Engineer: The target is a fibronectin type-III domain of the human collagen alpha-1(VII) chain: PVRTVHVTQASSSSVTITWTRVPGATGYRVSWHSAHGPEKSQLVSGEATVAELDGLEPDTEYTVHVRAHVAGVDGPPASVVVRTAPEP

The starting binder is this nanobody, numbered sequentially along its chain: QVQLQESGGGLVQPGGSLRLSCAASGSLDNVLVIGWYRQVPGKERELVATISIYGVEEFADSARGRFTISRGNAKNTVYLQMNNLKPEDTAVYYCWSIWDDPDNTETWGQGTQVTVSS

Predicted structure:
């Protein structure tokens, strides 16, 4: 399972997160939500250790989850909370 | 392999301050995130503070407002300034990092003891 997720960069409309690769993962499900909006998600390859989340609202707190997909099953999430920058 | 070495731990009275240092044996140019975790015996290591290569900081709720994190001018050192220390801050503090390699490998230091006691 993914142990921890960290934010490397955040702008007013995007967030870049990173994690340590999980041996044997065939993919990762990255999902995110704010208090005001629906949860969104994307799938990335099992070789991925980075994801960029675009189209975010400025000055808004998001919770991001990353789950490794191993042997047809999603594992438990690792999570991070991040606030996007205010509009320039 | 790059190693992390902590220093600056010790005994301090409640309300006091300590500054922890973490020195990497090599360049931090390939480090995506670096920072500090701490561990109280019998519990899992918990995040205290981290800083990314682009300056994004994270703090545990218990540290926010009391601790600050910064990178040194030599680009191979990270500091944790801990102010207004409380007995519950007593723990082993570990320097920790994520490297920009294909696996984003985690690296841990050996730890330094911080004890807050009257």
């Amino acid at each position: 399972p993914v142990r921890t997720v960290h934010v490397t960069q955040a702008s007013s409309s995007s967030v870049t997160i990173t994690w340590t690769r999980v041996p044997g993962a065939t993919g990762y499900r990255v999902s995110w939500h704010s208090a005001h909006g629906p949860e969104k998600s994307q799938l990335v390859s099992g070789e991925a250790t980075v994801a960029e989340l675009d189209g975010l609202e400025p000055d808004t707190e998001y919770t991001v989850h990353v789950r490794a997909h191993v042997a047809g099953v999603d594992g438990p999430p690792a999570s991070v909370v991040v606030r996007t920058a205010p509009e320039p | 392999q790059v190693q992390l070495q902590e220093s600056g731990g010790g005994l301090v009275q409640p309300g006091g301050s300590l500054r922890l240092s973490c020195a990497a044996s090599g360049s931090l140019d390939n480090v995506l995130v670096i920072g500090w975790y701490r561990q109280v015996p019998g519990k899992e290591r918990e995040l205290v503070a981290t800083i990314s290569i682009y300056g994004v900081e994270e703090f545990a709720d218990s540290a926010r407002g009391r601790f600050t994190i910064s990178r040194g001018n030599a680009k191979n050192t990270v500091y944790l300034q801990m102010n207004n220390l409380k007995p519950e801050d007593t723990a082993v503090y570990y320097c920790w990092s994520i490297w920009d390699d294909p696996d984003n490998t985690e690296t841990w230091g050996q730890g330094t003891q911080v004890t807050v006691s009257s």

Analyst: Every structure and outcome here is computed, not measured.

Engineer: What does Y54N+P102Y do to the nanobody?

Analyst: It makes a better predicted binder, which becomes the parent for further mutations. N54 keeps tyrosine's packing against target Q9 and adds a hydrogen bond to the target's T8 backbone. Where proline only grazed the target, Y102 lies against its R21, bonds to it through the backbone and hydrogen-bonds to its E47. Either mutation could explain the gain.

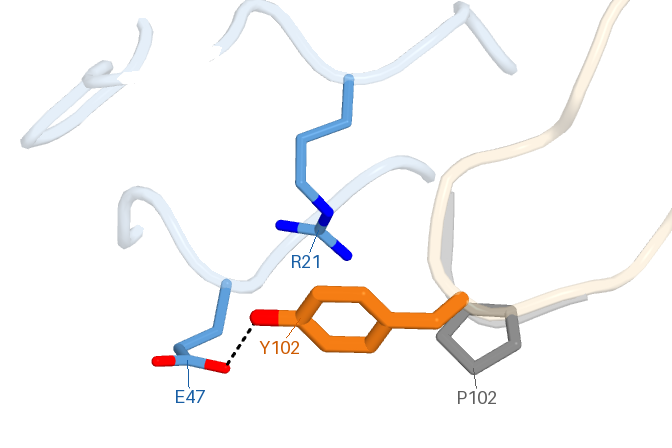
P102Y near R21 and E47, with the old side chain gray, the new one orange and target residues blue. Throughout, dashed lines are the polar contacts of just the one model drawn; the discussion ignores those that don't recur across predictions.

Engineer: And E58D?

Analyst: This design is a better predicted binder and the new parent. Glutamate brushed target H6 and V80, while the shorter aspartate brushes only V80. Such faint contacts don't explain the improvement.

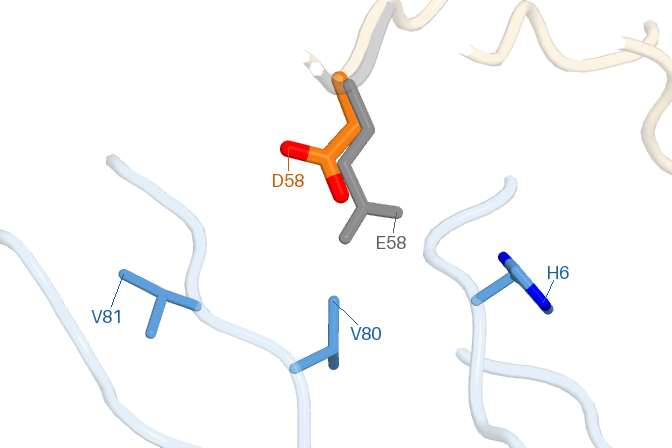
E58D beside target H6, V80 and V81.

Engineer: How does V56T+D103Q fare?

Analyst: It is a far poorer predicted binder, with no reliable placement, so the parent stays. V56 rested on target V7, T8 and Q9, and D103 formed a salt bridge with target R21. Added polarity at the strand or the lost charge could be responsible.

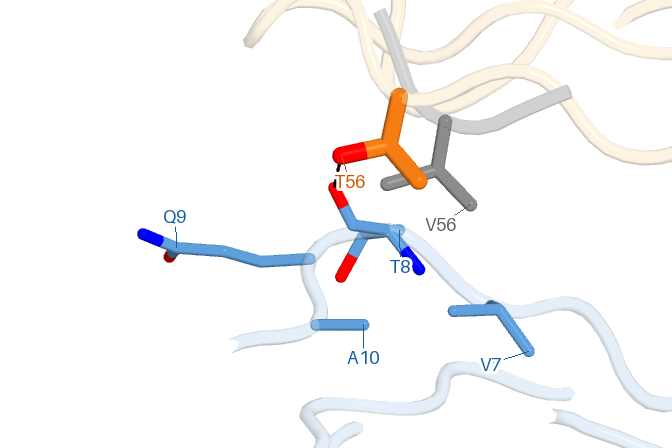
V56T beside target V7, T8, Q9 and A10.

Engineer: What about T50P+W96L+N104D?

Analyst: A much poorer predicted binder results, its position uncertain. W96 packed against target H6, which T50 skimmed, and N104 hydrogen-bonded to target T18, W19, T20 and T49. Proline may distort the nanobody's strand, leucine removes an aromatic surface, and aspartate's side chain cannot donate hydrogen bonds.

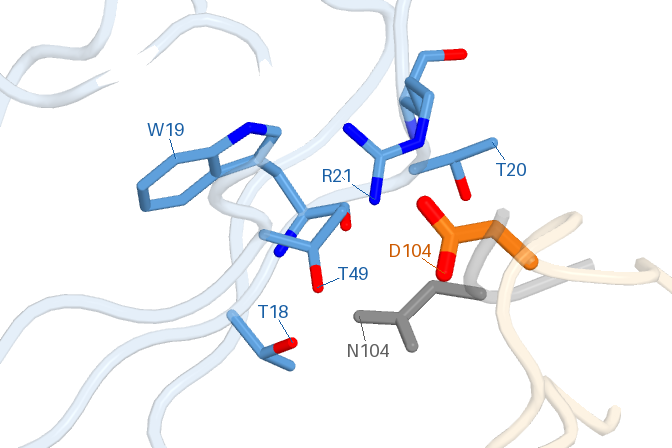
N104D laid onto the parent's pose, near target T18, W19, T20, R21 and T49.

Engineer: And D103G alone?

Analyst: That makes it a far poorer predicted binder. Glycine keeps the backbone pairing with target R21 but loses the salt bridge. The nanobody also loses I98's packing against target H6, Y102's bond to target E47 and N104's bond to target T20. Aspartate probably both supplies charge and steadies the CDR3 loop.

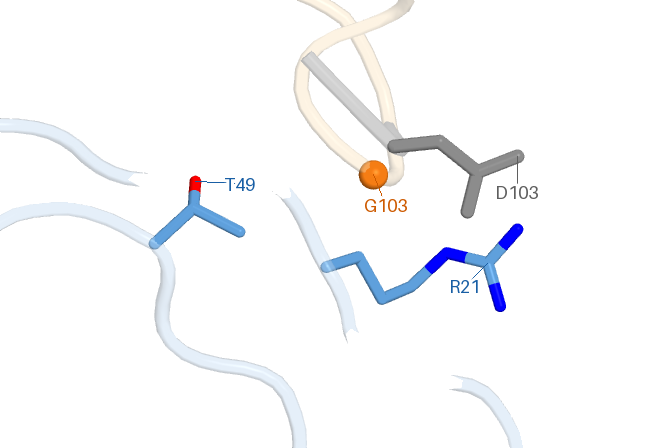
D103G beside target R21 and T49.

Engineer: What happens with V33L?

Analyst: The design is a much poorer predicted binder and cannot be placed confidently. V33, in CDR1, sat against target H6. Leucine is also hydrophobic, so size or shape seems to matter here.

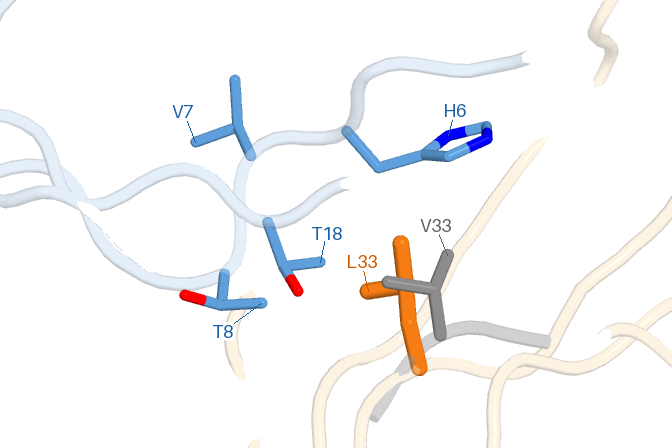
V33L beside target H6, V7, T8 and T18.

Engineer: How about V33S+N54Q+N104L?

Analyst: It is far poorer as a predicted binder, with no dependable pose. Serine offers target H6 less nonpolar surface, glutamine lengthens the side chain that reached target T8, and leucine lacks N104's hydrogen-bonding amide. Their effects can't be separated.

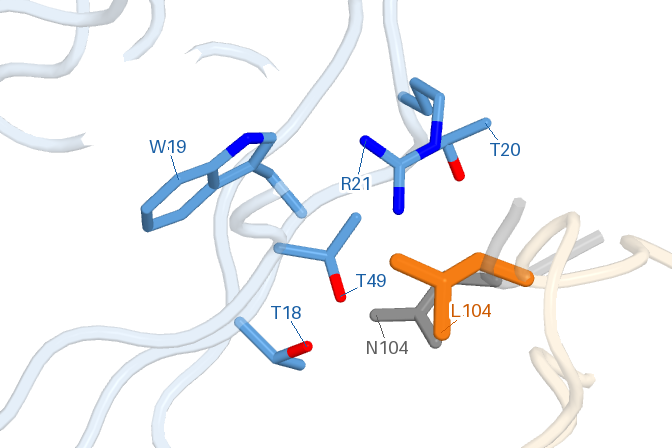
N104L laid onto the parent's pose, near target T18, W19, T20, R21 and T49.

Engineer: And T50V?

Analyst: This gives a far poorer predicted binder. A methyl replaces a hydroxyl, yet both residues merely skim target H6, so the contacts leave the drop unexplained.

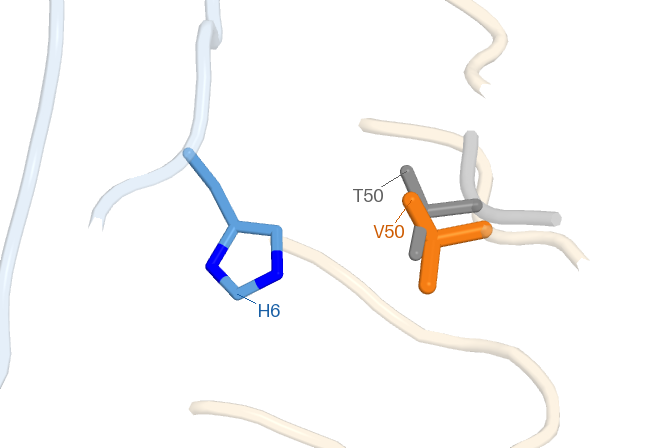
T50V beside target H6.

Engineer: What does N54H+Y102K give?

Analyst: An about equally good predicted binder, so the parent stays. H54 still leans on target Q9 but loses the bond to target T8. K102 gives up tyrosine's contacts and puts a positive charge near target R21. The contacts don't show why this is tolerated.

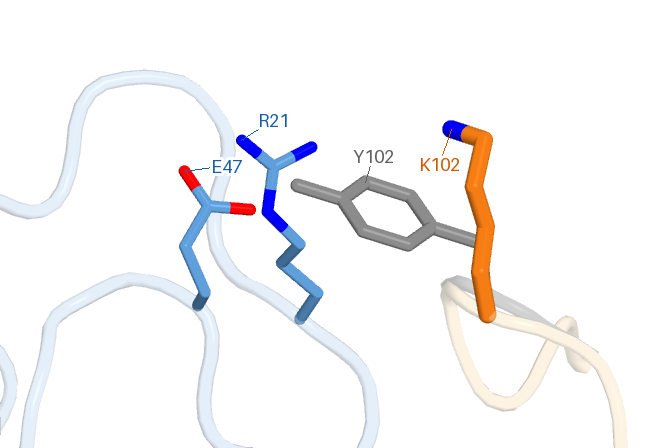
Y102K beside target R21 and E47.

Engineer: And Y102W?

Analyst: Tryptophan makes a poorer predicted binder. It retains the contacts with target R21 but rests against target E47 without hydrogen-bonding. The lysine design also lacked that bond and held level, so bulk may contribute.

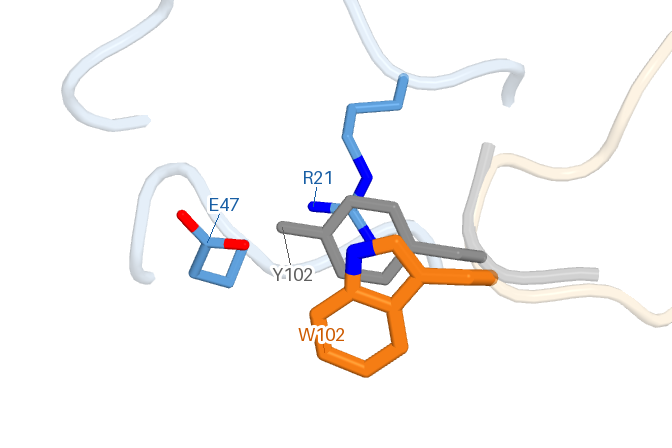
Y102W beside target R21 and E47.

Engineer: How does T50D+N54M compare?

Analyst: It is a much poorer predicted binder, and its docking is unresolved. Aspartate adds charge where threonine grazed target H6, and methionine cannot reproduce N54's bond to the target's T8 backbone. Given T50V, position 50 is a plausible cause.

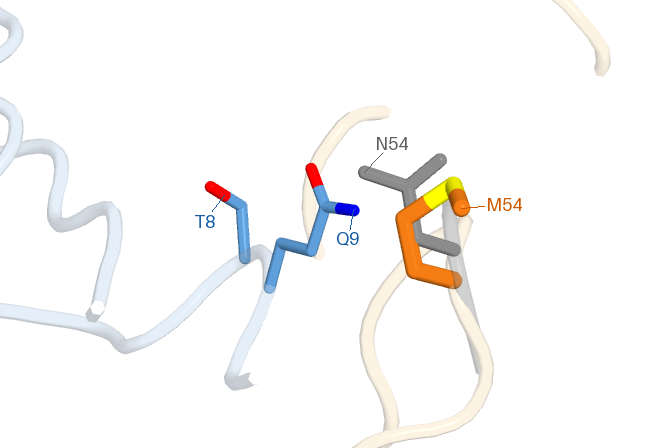
N54M beside target T8 and Q9.

Engineer: What about Y102F+N104S+E106N?

Analyst: Together they yield a far poorer predicted binder. F102 only brushes target R21, S104 only brushes target W19, and N106 loses glutamate's salt bridge to target R3. D103's backbone pairing with target R21 goes too. Nanobody framework residues Y37 and L47 now meet target R3, suggesting a shifted pose.

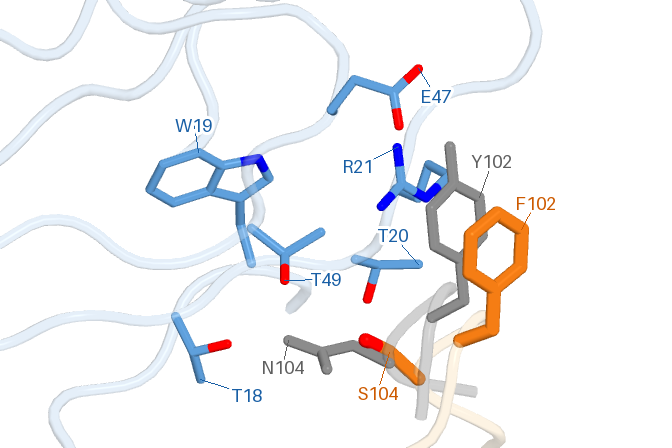
N104S and Y102F beside target T18, W19, T20, R21, E47 and T49.

Engineer: And L32M+I98T?

Analyst: That design is a much poorer predicted binder, without a trustworthy placement. L32 lightly touched target T8 and T18, while I98 packed against target H6. The smaller, polar threonine may cover that ring less well, though methionine could also matter.

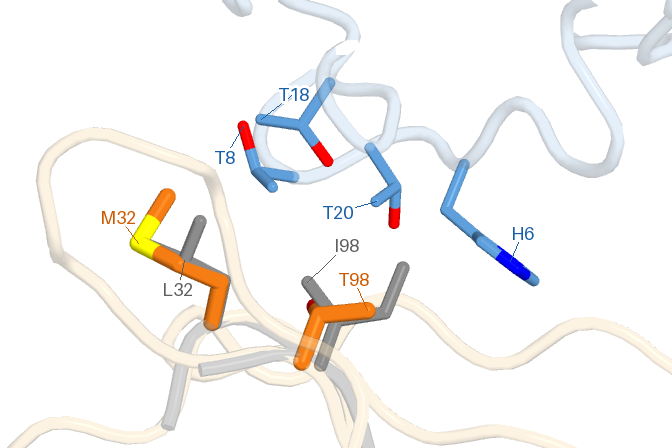
L32M and I98T beside target H6, T8, T18 and T20.

Engineer: What comes of V33H+V56S+W96Y?

Analyst: A far poorer predicted binder with no clear pose. V33 and W96 both met target H6, and V56 covered target V7 through Q9. More polar replacements probably suit this strand's packing less well.

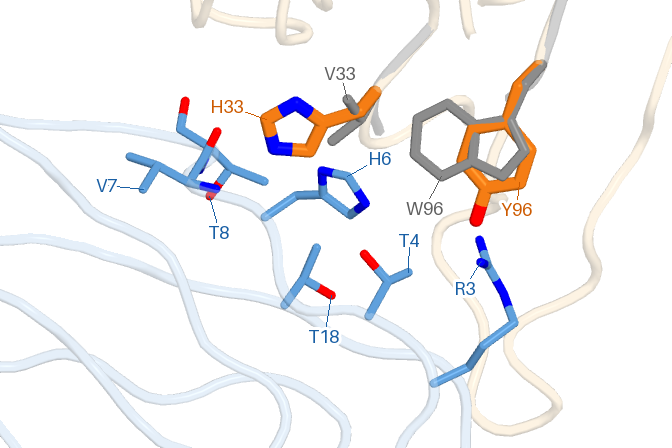
V33H and W96Y laid onto the parent's pose, near target R3, T4, H6, V7, T8 and T18.

Engineer: And S52N+Y102R+D103N?

Analyst: As a predicted binder it is far poorer, and its placement is uncertain. The small S52 fitted against target T8 and bonded to its backbone, where asparagine may be crowded. The other mutations add a positive charge and remove a negative one beside target R21.

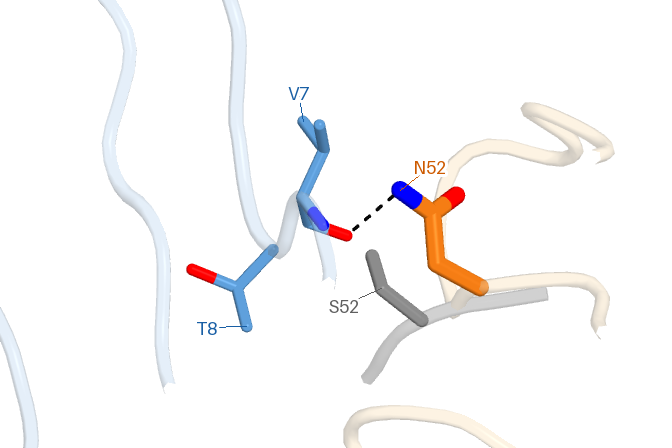
S52N beside target V7 and T8.

Engineer: How does I98M+N104G do?

Analyst: It is a much poorer predicted binder, lacking a reliable pose. Methionine reshapes a side chain that met target H6. Glycine removes the amide that bonded to target T18, W19 and T49, and may loosen CDR3. This design isolates neither effect.

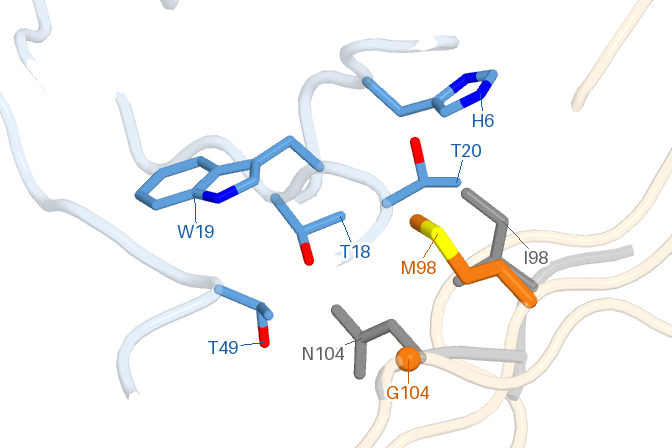
I98M and N104G beside target H6, T18, W19, T20 and T49.

Engineer: What about N54L+N104Q?

Analyst: The pair makes a far poorer predicted binder with no settled placement. Leucine cannot hydrogen-bond to target T8 as N54 did, but the histidine design tolerated that loss. Suspicion therefore leans toward Q104, whose longer reach may misplace the amide.

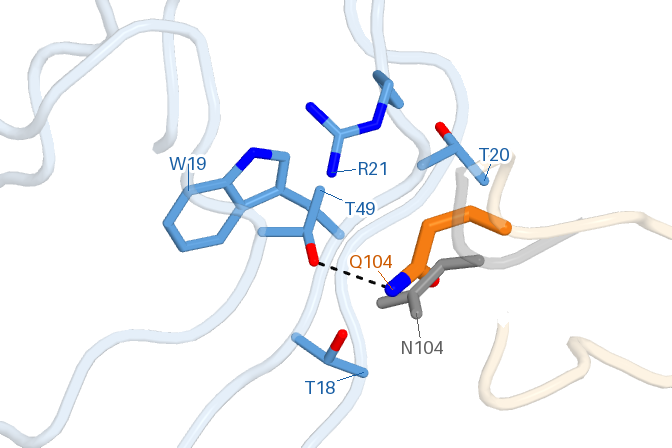
N104Q beside target T18, W19, T20, R21 and T49.

Engineer: And S52L+D58L+D103R?

Analyst: This is a far poorer predicted binder whose pose is unresolved. L52 replaces the hydroxyl at target T8 with bulk, L58 removes a charge near target V80, and R103 would bring a like charge to target R21.

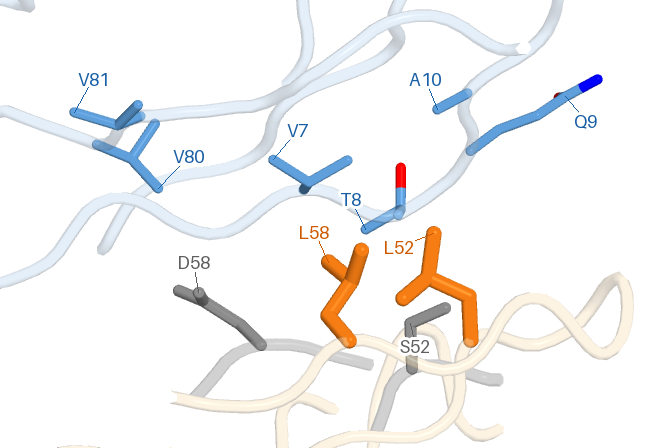
S52L and D58L beside target V7, T8, Q9, A10, V80 and V81.

Engineer: What does G55D+I98M+W99E do?

Analyst: It produces a better predicted binder and is carried forward. M98 packs against target W19, where isoleucine met target H6, and nanobody E106 gains a hydrogen bond to target T20. Positions 55 and 99 make no lasting target contact before or after. Methionine's flexible reach may help, but the added acids could contribute too.

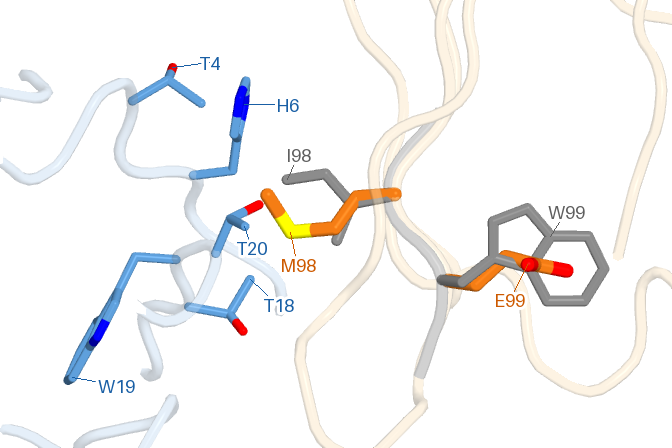
I98M and W99E beside target T4, H6, T18, W19 and T20.

Engineer: Which design is best overall?

Analyst: The one carrying Y54N+G55D+E58D+I98M+W99E+P102Y, a far better predicted binder than the start, with a confidently modelled interface: QVQLQESGGGLVQPGGSLRLSCAASGSLDNVLVIGWYRQVPGKERELVATISINDVEDFADSARGRFTISRGNAKNTVYLQMNNLKPEDTAVYYCWSMEDDYDNTETWGQGTQVTVSS

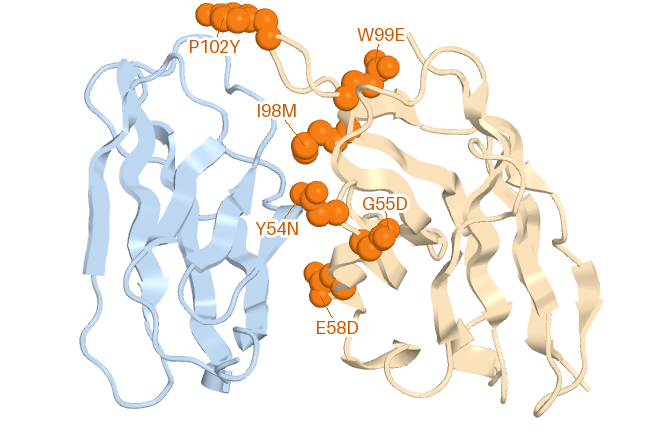
The final complex, with the target pale blue, the binder pale orange and side chains that differ from the start as orange spheres.

Engineer: So what does this target want from a binder?

Analyst: Along the target's H6 to Q9 strand, the predictions favor compact valines at nanobody positions 33 and 56, tryptophan at 96, and small hydrogen-bonding side chains at 52 and 54. In CDR3 they favor asparagine at 104 for target T18, W19, T20 and T49, and acids at 103 and 106 for target R21 and R3. Methionine at 98 suits target W19, and tyrosine at 102 suits target R21 and E47, though positions 54 and 102 allow some variation.

Single mutations argue against leucine at 33, valine in place of T50, glycine at 103 and, less strongly, tryptophan at 102, while favoring aspartate at 58. The other preferences rest on contacts and combined mutations. That includes keeping N104, since every design replacing it is a far poorer predicted binder.